# Designing a minibinder for a DinB family protein

The target is a DinB family protein from a Chloroflexota bacterium: MTTEAEYAERRARLLGPMNGLSDSELKLAVREACARLATTLDSFCDRQATWKPDAEEWSAAQVGDHIALGTGVLGKIAGLLANGQAVTDEDWDPPPQFKGDAADLVDVKRRITGLPQFTDRLFDESNKANRLDLKANNSFLGDLNWREWFYFLRVHANAHVEQMEKLRSTPGFPS

The starting binder is: MTPREVFQLYIAVQLGKVEAELNKGDPELRREFEETLRESERLFREFRRERTPEVEGLLREIERVLRDFARILREAR

The predicted pose of the binder on its target:
Amino acid sequence: MTTEAEYAERRARLLGPMNGLSDSELKLAVREACARLATTLDSFCDRQATWKPDAEEWSAAQVGDHIALGTGVLGKIAGLLANGQAVTDEDWDPPPQFKGDAADLVDVKRRITGLPQFTDRLFDESNKANRLDLKANNSFLGDLNWREWFYFLRVHANAHVEQMEKLRSTPGFPS
Amino acid sequence: MTPREVFQLYIAVQLGKVEAELNKGDPELRREFEETLRESERLFREFRRERTPEVEGLLREIERVLRDFARILREAR
Repeated sequence: MTTEAEYAERRARLLGPMNGLSDSELKLAVREACARLATTLDSFCDRQATWKPDAEEWSAAQVGDHIALGTGVLGKIAGLLANGQAVTDEDWDPPPQFKGDAADLVDVKRRITGLPQFTDRLFDESNKANRLDLKANNSFLGDLNWREWFYFLRVHANAHVEQMEKLRSTPGFPS
Repeated sequence: MTPREVFQLYIAVQLGKVEAELNKGDPELRREFEETLRESERLFREFRRERTPEVEGLLREIERVLRDFARILREAR
């Protein structure tokens, strides 16, 4: 069972860099991570983006679909907290299907390309209200306020950039 | 189990893997990462038993991330 001290240490390691950032720097840091995600997905040609290492493993397009949906859900959570609203179980529900079929690639790229603007707007709206007293639980990091959830969007995006890049070195990856 | 719980497990496993990759040289953190992996595998097996079509794809990806997490920890020993 994870203790509060362990949660605090995880937050310090993964979210601690946010503590030295001004508002404009925090906003930019998250925007930059989302932009890197878009650049990374765009660097895959269609055949590469839809390639799956095996039938059970996600392609880069499927990873993109997941992160676009997840950023939307987690962004909503951050916005609710910033506005002093309690988060319900329904606010957590991601779309139930993760498909990543070739037919989805155009839509996934569009949604990923839109993420930097989404996070900019999210920050501006949330920072106007800026309630810090409400938190929502992250099962790895413990209870987070809206600013910590917002910075987490960067942590989450960077993890998926790494996931996409790992595909390039996976046996069978098309050139 | 609920879609929220599956999504939360996925987040936790991904973050645990990221942490393990970044801090694999620290023996005390490595022990924590091993415990996290074990707890996540247990929870994954519980969710797998109750799987529904809505979360099946996410559960398969959780399984892959768990294998990668385990590989990172083995290679760090």

All structures here are computed, and each effect comes from comparing predicted interfaces, not from measurement.

## The first helix

The binder's E19 forms a salt bridge with target R13 and rests against R13, L14 and F140. Is E19Q a predicted gain, a loss or neutral relative to the incumbent, the best design so far?

A large loss. The variant has no reliable modelled position on the target. Glutamine keeps glutamate's size but not its charge, so the pairing with R13 probably matters.

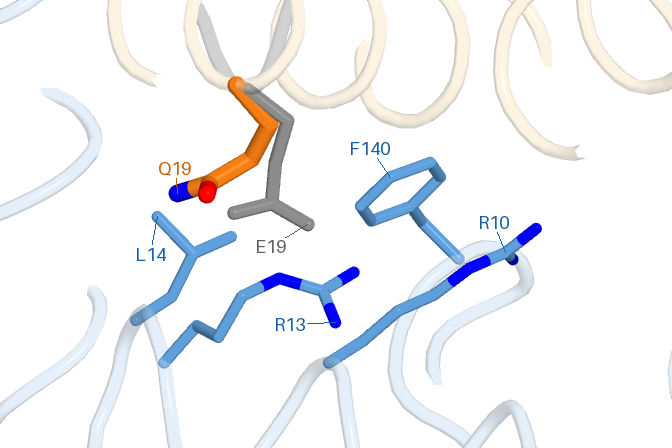
E19Q laid onto the incumbent's pose near target R13, L14 and F140, with the old side chain gray, the new one orange and target residues blue. Throughout, dashed lines are the polar contacts of just the one model drawn; the text follows the consensus of the predictions, so the two can differ.

Binder I11 lies against target F152. Does predicted binding survive I11L intact?

Yes, and it improves. Leucine keeps F152 and also reaches H156. Branching farther from the backbone may fit this ring-lined surface better, and it generally suits a helix. I11L joins the incumbent.

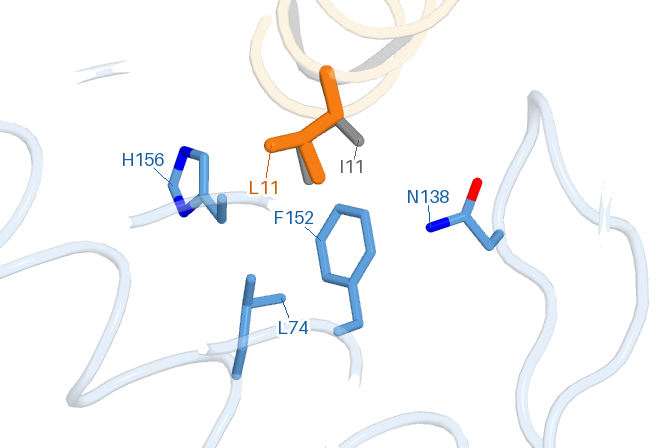
I11L beside target L74, F152 and H156.

Binder N23 only grazes target R13. If we make N23Q, do we lose predicted affinity?

Yes, it falls sharply, and the binder no longer docks convincingly. So slight an original contact does not explain this result.

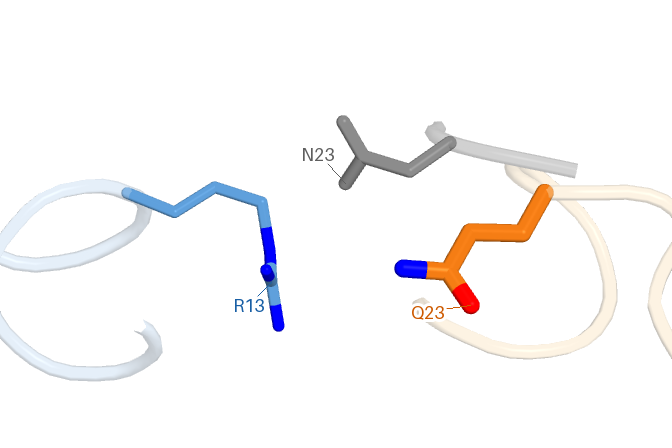
N23Q beside target R13.

Binder L11 now sits against target F152 and H156. Would you call L11W a gain, a loss or neutral for predicted binding?

A large loss, with no dependable bound arrangement. Since isoleucine fits and leucine does better, the site likely has room for a medium hydrophobic side chain but not tryptophan's double ring.

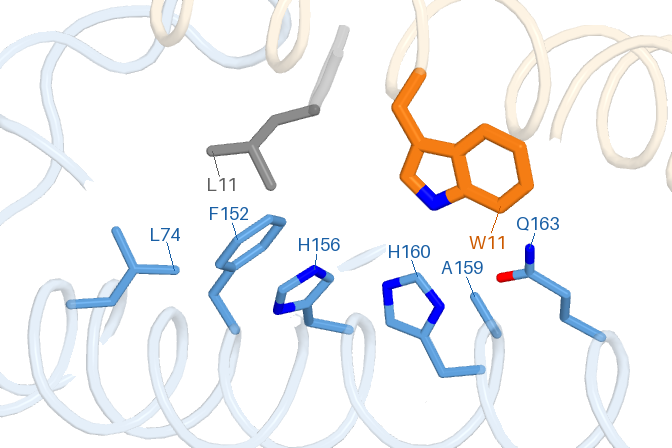
L11W laid onto the incumbent's pose near target L74, F152, H156 and H160.

## The third helix and the target's loops

Binder R64 leans on target E57. Does modelled binding survive R64Y intact?

Yes, it is about the same. Tyrosine leans on E57 too, suggesting that this contact can do without a positive charge. The incumbent keeps R64.

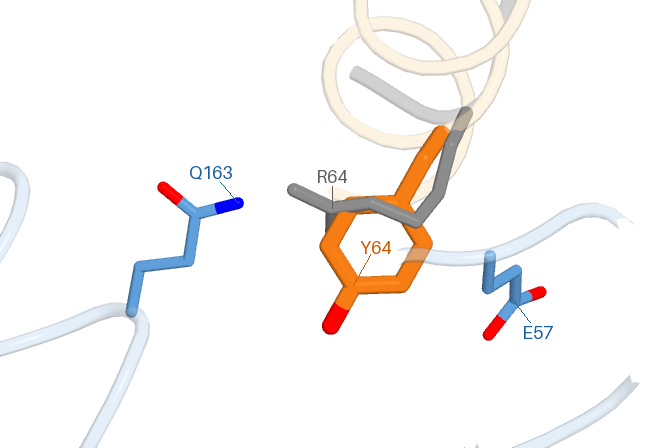
R64Y beside target E57 and Q163.

On the first helix, binder Q8 touches target W92 and S139 and hydrogen-bonds to the backbone of N137 and S139, while its own backbone also bonds to S139. If we make Q8R, is affinity expected to fall?

Yes, steeply, and no trustworthy complex emerges. Glutamine's amide both donates and accepts hydrogen bonds. Arginine's longer side chain only donates, so it probably cannot match this stretch of backbone.

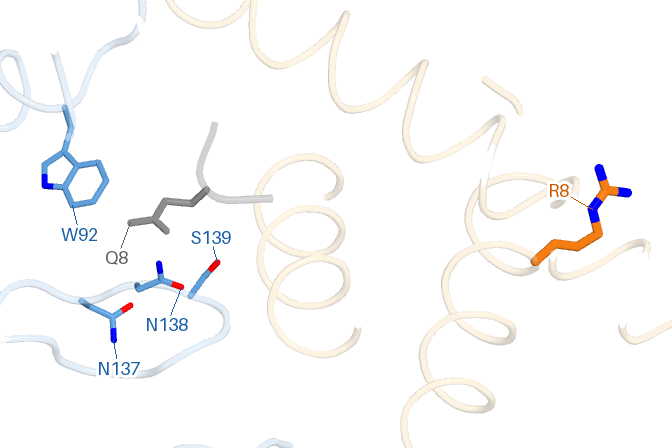
Q8R laid onto the incumbent's pose near target W92 and N137 to S139.

Lysine offers a slimmer replacement for the same Q8, with its bonds to target N137 and S139. Is Q8K a predicted gain, a loss or neutral?

A large loss, again without a credible placement. Both results suggest that this site needs the neutral amide, or at least rejects a long, positive side chain.

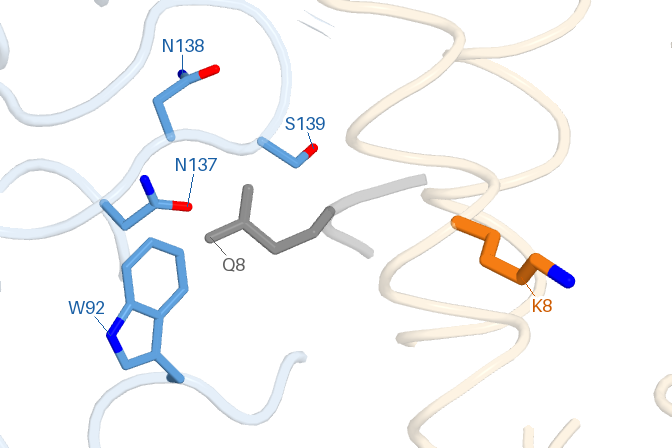
Q8K laid onto the incumbent's pose near target W92 and N137 to S139.

Near the start of the binder, P3 rests on target P94. Does computed binding hold up under P3M?

Yes, and it improves. Methionine touches D93 as well as P94. Elsewhere, binder E32 meets target E6, and binder R60 gains a salt bridge with target D101. A side chain that extends farther than proline's tight ring may cover this loop better. P3M is carried forward.

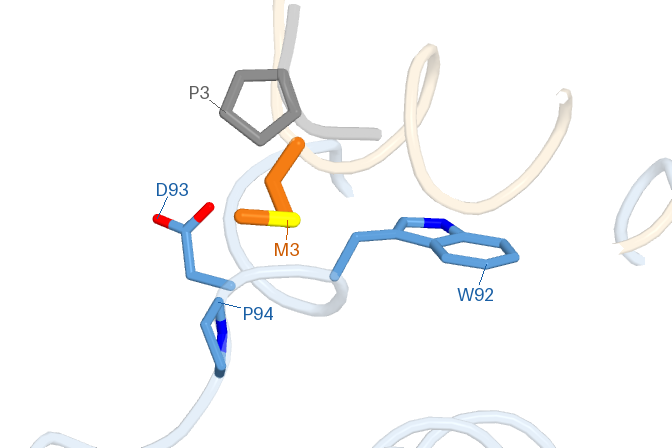
P3M beside target W92, D93 and P94.

Binder E63, on the third helix, makes no consistent contact with the target. Does E63Q cost us predicted affinity?

Yes, a great deal. Glutamine makes no consistent contact either. Binder E32 shifts its packing from target E6 to R10, and the backbone of binder G57 gains a hydrogen bond to target W58. These shifts do not obviously account for the drop.

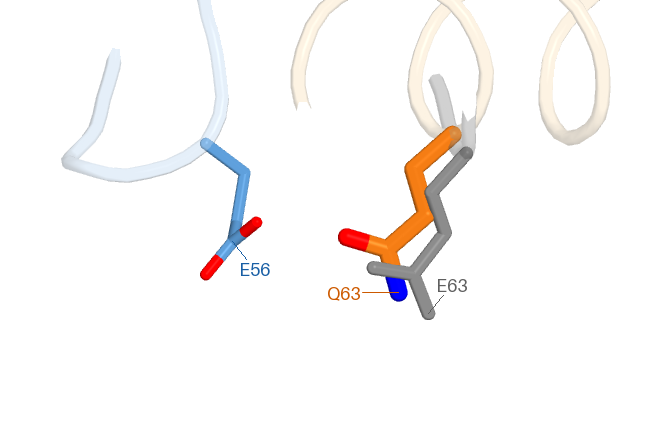
E63Q near target E56.

## Around the target's R13 and F140

Binder E19 still pairs with target R13 and lies against R13, L14 and F140. How would you class E19A for predicted binding: gain, loss or neutral?

A large loss. Alanine retains only the F140 contact, and binder E21 comes close to the like-charged target E162. Glutamine and alanine differ in size but both lack the charge, which strengthens the inference that the salt bridge is important.

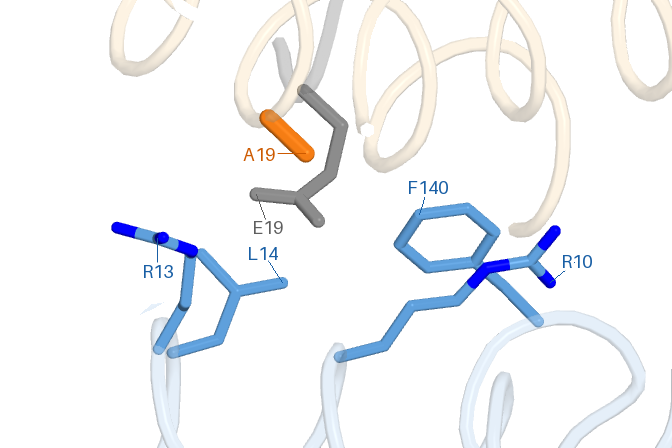
E19A beside target R13, L14 and F140.

From the second helix, binder L29 presses on target R13. Does predicted binding come through L29D intact?

No, it weakens greatly. Aspartate might seem a natural partner for arginine, but it makes no lasting target contact. Leucine probably supplies a nonpolar surface for R13 to lie against, which a short, charged side chain cannot.

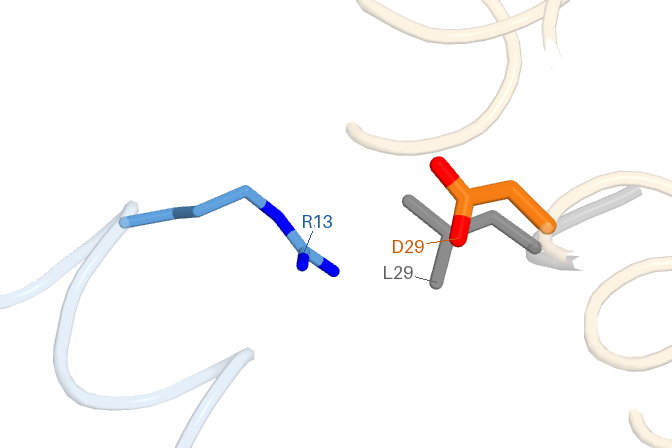
L29D beside target R13.

Binder L15, on the first helix, nestles against target F140, L141 and F152. If we make L15G, do we lose modelled affinity?

No, we gain it. Glycine merely brushes F140, but its neighbors adjust. Binder Q8 gains a hydrogen bond to target S139 while giving up packing on W92 and N138. Binder Y10 moves its packing from target H160 to H156 and hydrogen-bonds to H156. Removing bulk may let the helix settle into better polar contacts, despite glycine's usual cost to helix stability. L15G enters the incumbent.

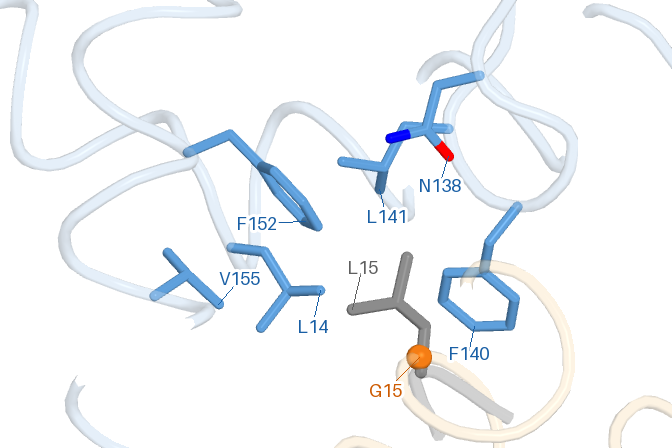
L15G beside target F140, L141 and F152.

## The flanking loops and the target's histidines

Binder R4 makes a salt bridge with target D89 and lies on W92. Is R4K expected to be a gain, a loss or neutral?

Neutral. Lysine preserves the salt bridge and touches both D89 and W92. Either long, positive side chain seems to serve, and the incumbent keeps R4.

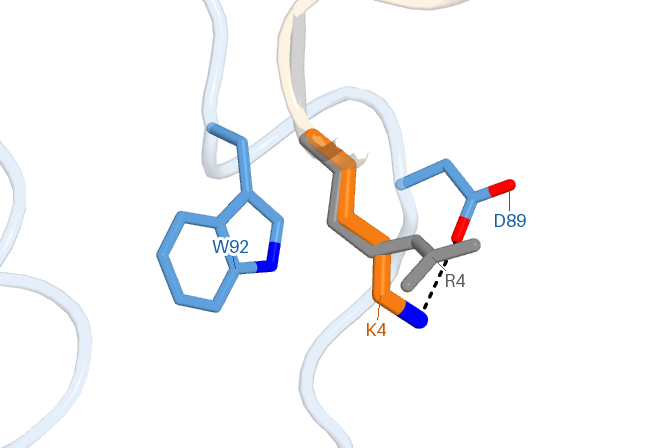
R4K beside target D89 and W92.

In the incumbent, binder R60 only skims target E56. Does predicted binding survive R60L intact?

Yes, essentially unchanged. Leucine has no persistent target contact, while binder Q8 regains its packing on target W92. R60 apparently contributes little at this stage, but the change offers no advantage and is set aside.

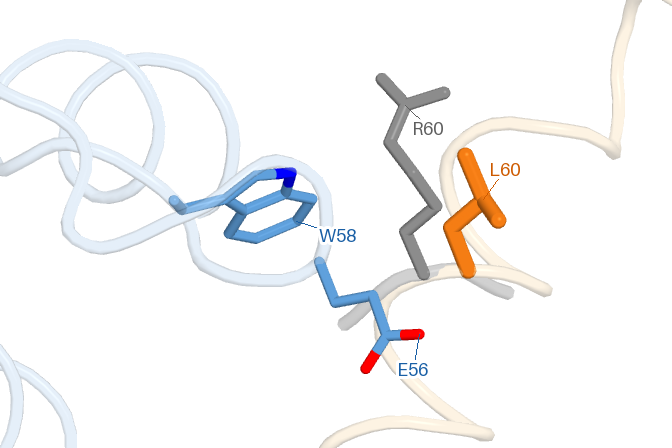
R60L near target E56 and W58.

Binder M3 now rests on target P94 alone. If we make M3Y, does predicted affinity fall?

No, it is roughly kept. Tyrosine also rests on P94. Binder R4 and F7 gain packing on target D89 and L74 respectively, while binder R64 loses a salt bridge with target E57. The loop seems to accept either extended side chain, and M3 stays.

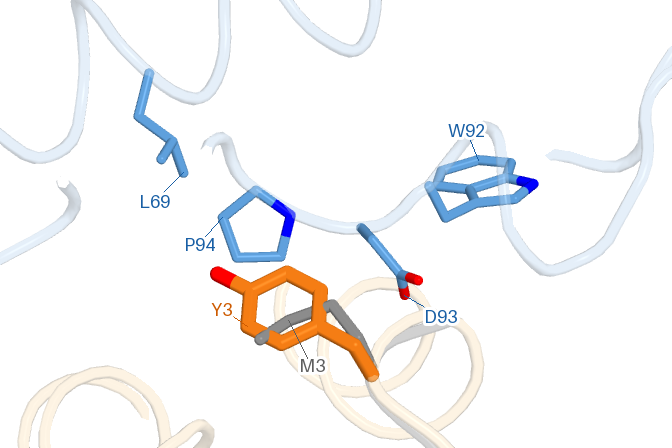
M3Y beside target W92, D93 and P94.

Binder Y10 lies against target H156 and hydrogen-bonds to H156 and H160. Is Y10A a gain, a loss or neutral for computed binding?

A large loss. Alanine has no sustained contact with the target. Tyrosine likely matters as both a flat packing surface and a hydrogen-bond partner for the histidines, though this change removes both roles at once.

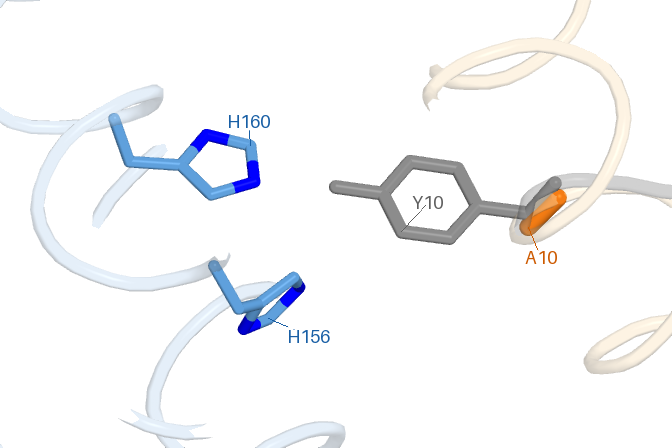
Y10A beside target H156 and H160.

## The interface as a whole

The best design carries P3M+I11L+L15G. It is predicted to bind far better than the starting design, with a confidently modelled interface.

Its sequence is: MTMREVFQLYLAVQGGKVEAELNKGDPELRREFEETLRESERLFREFRRERTPEVEGLLREIERVLRDFARILREAR

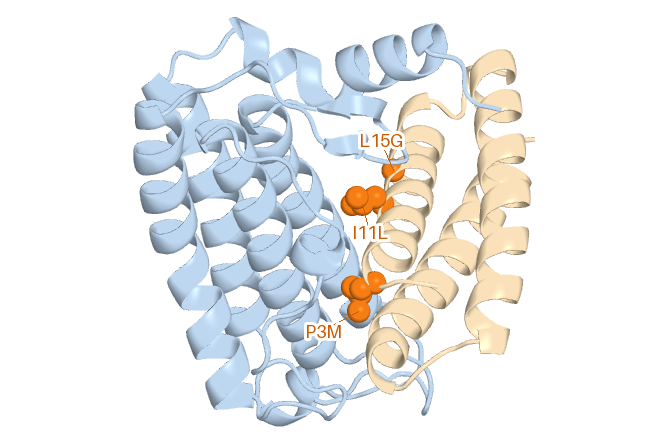
The final complex, with the target pale blue, the binder pale orange and side chains that differ from the start shown as orange spheres.

The predictions favor an interface carried mainly by the binder's first helix. Q8 offers a neutral amide to the target's backbone at N137 and S139, Y10 offers a ring and hydroxyl to H156 and H160, and E19 offers a negative charge to R13. Position 11 favors a medium hydrophobic side chain against target F152 and W149, with leucine the best tried. Position 15 does better with glycine than leucine. On the second helix, L29 gives target R13 a nonpolar surface.

The edges appear more forgiving. Position 3 favors methionine over proline against target P94 and accepts tyrosine, and position 4 takes arginine or lysine opposite target D89. Leucine at 60 and tyrosine at 64 make little difference.

The predictions argue against long, positive side chains at binder position 8, alanine at 10, tryptophan at 11, loss of the charge at 19 and aspartate at 29. They also favor keeping N23 and E63, where even glutamine is costly for reasons the contacts do not reveal.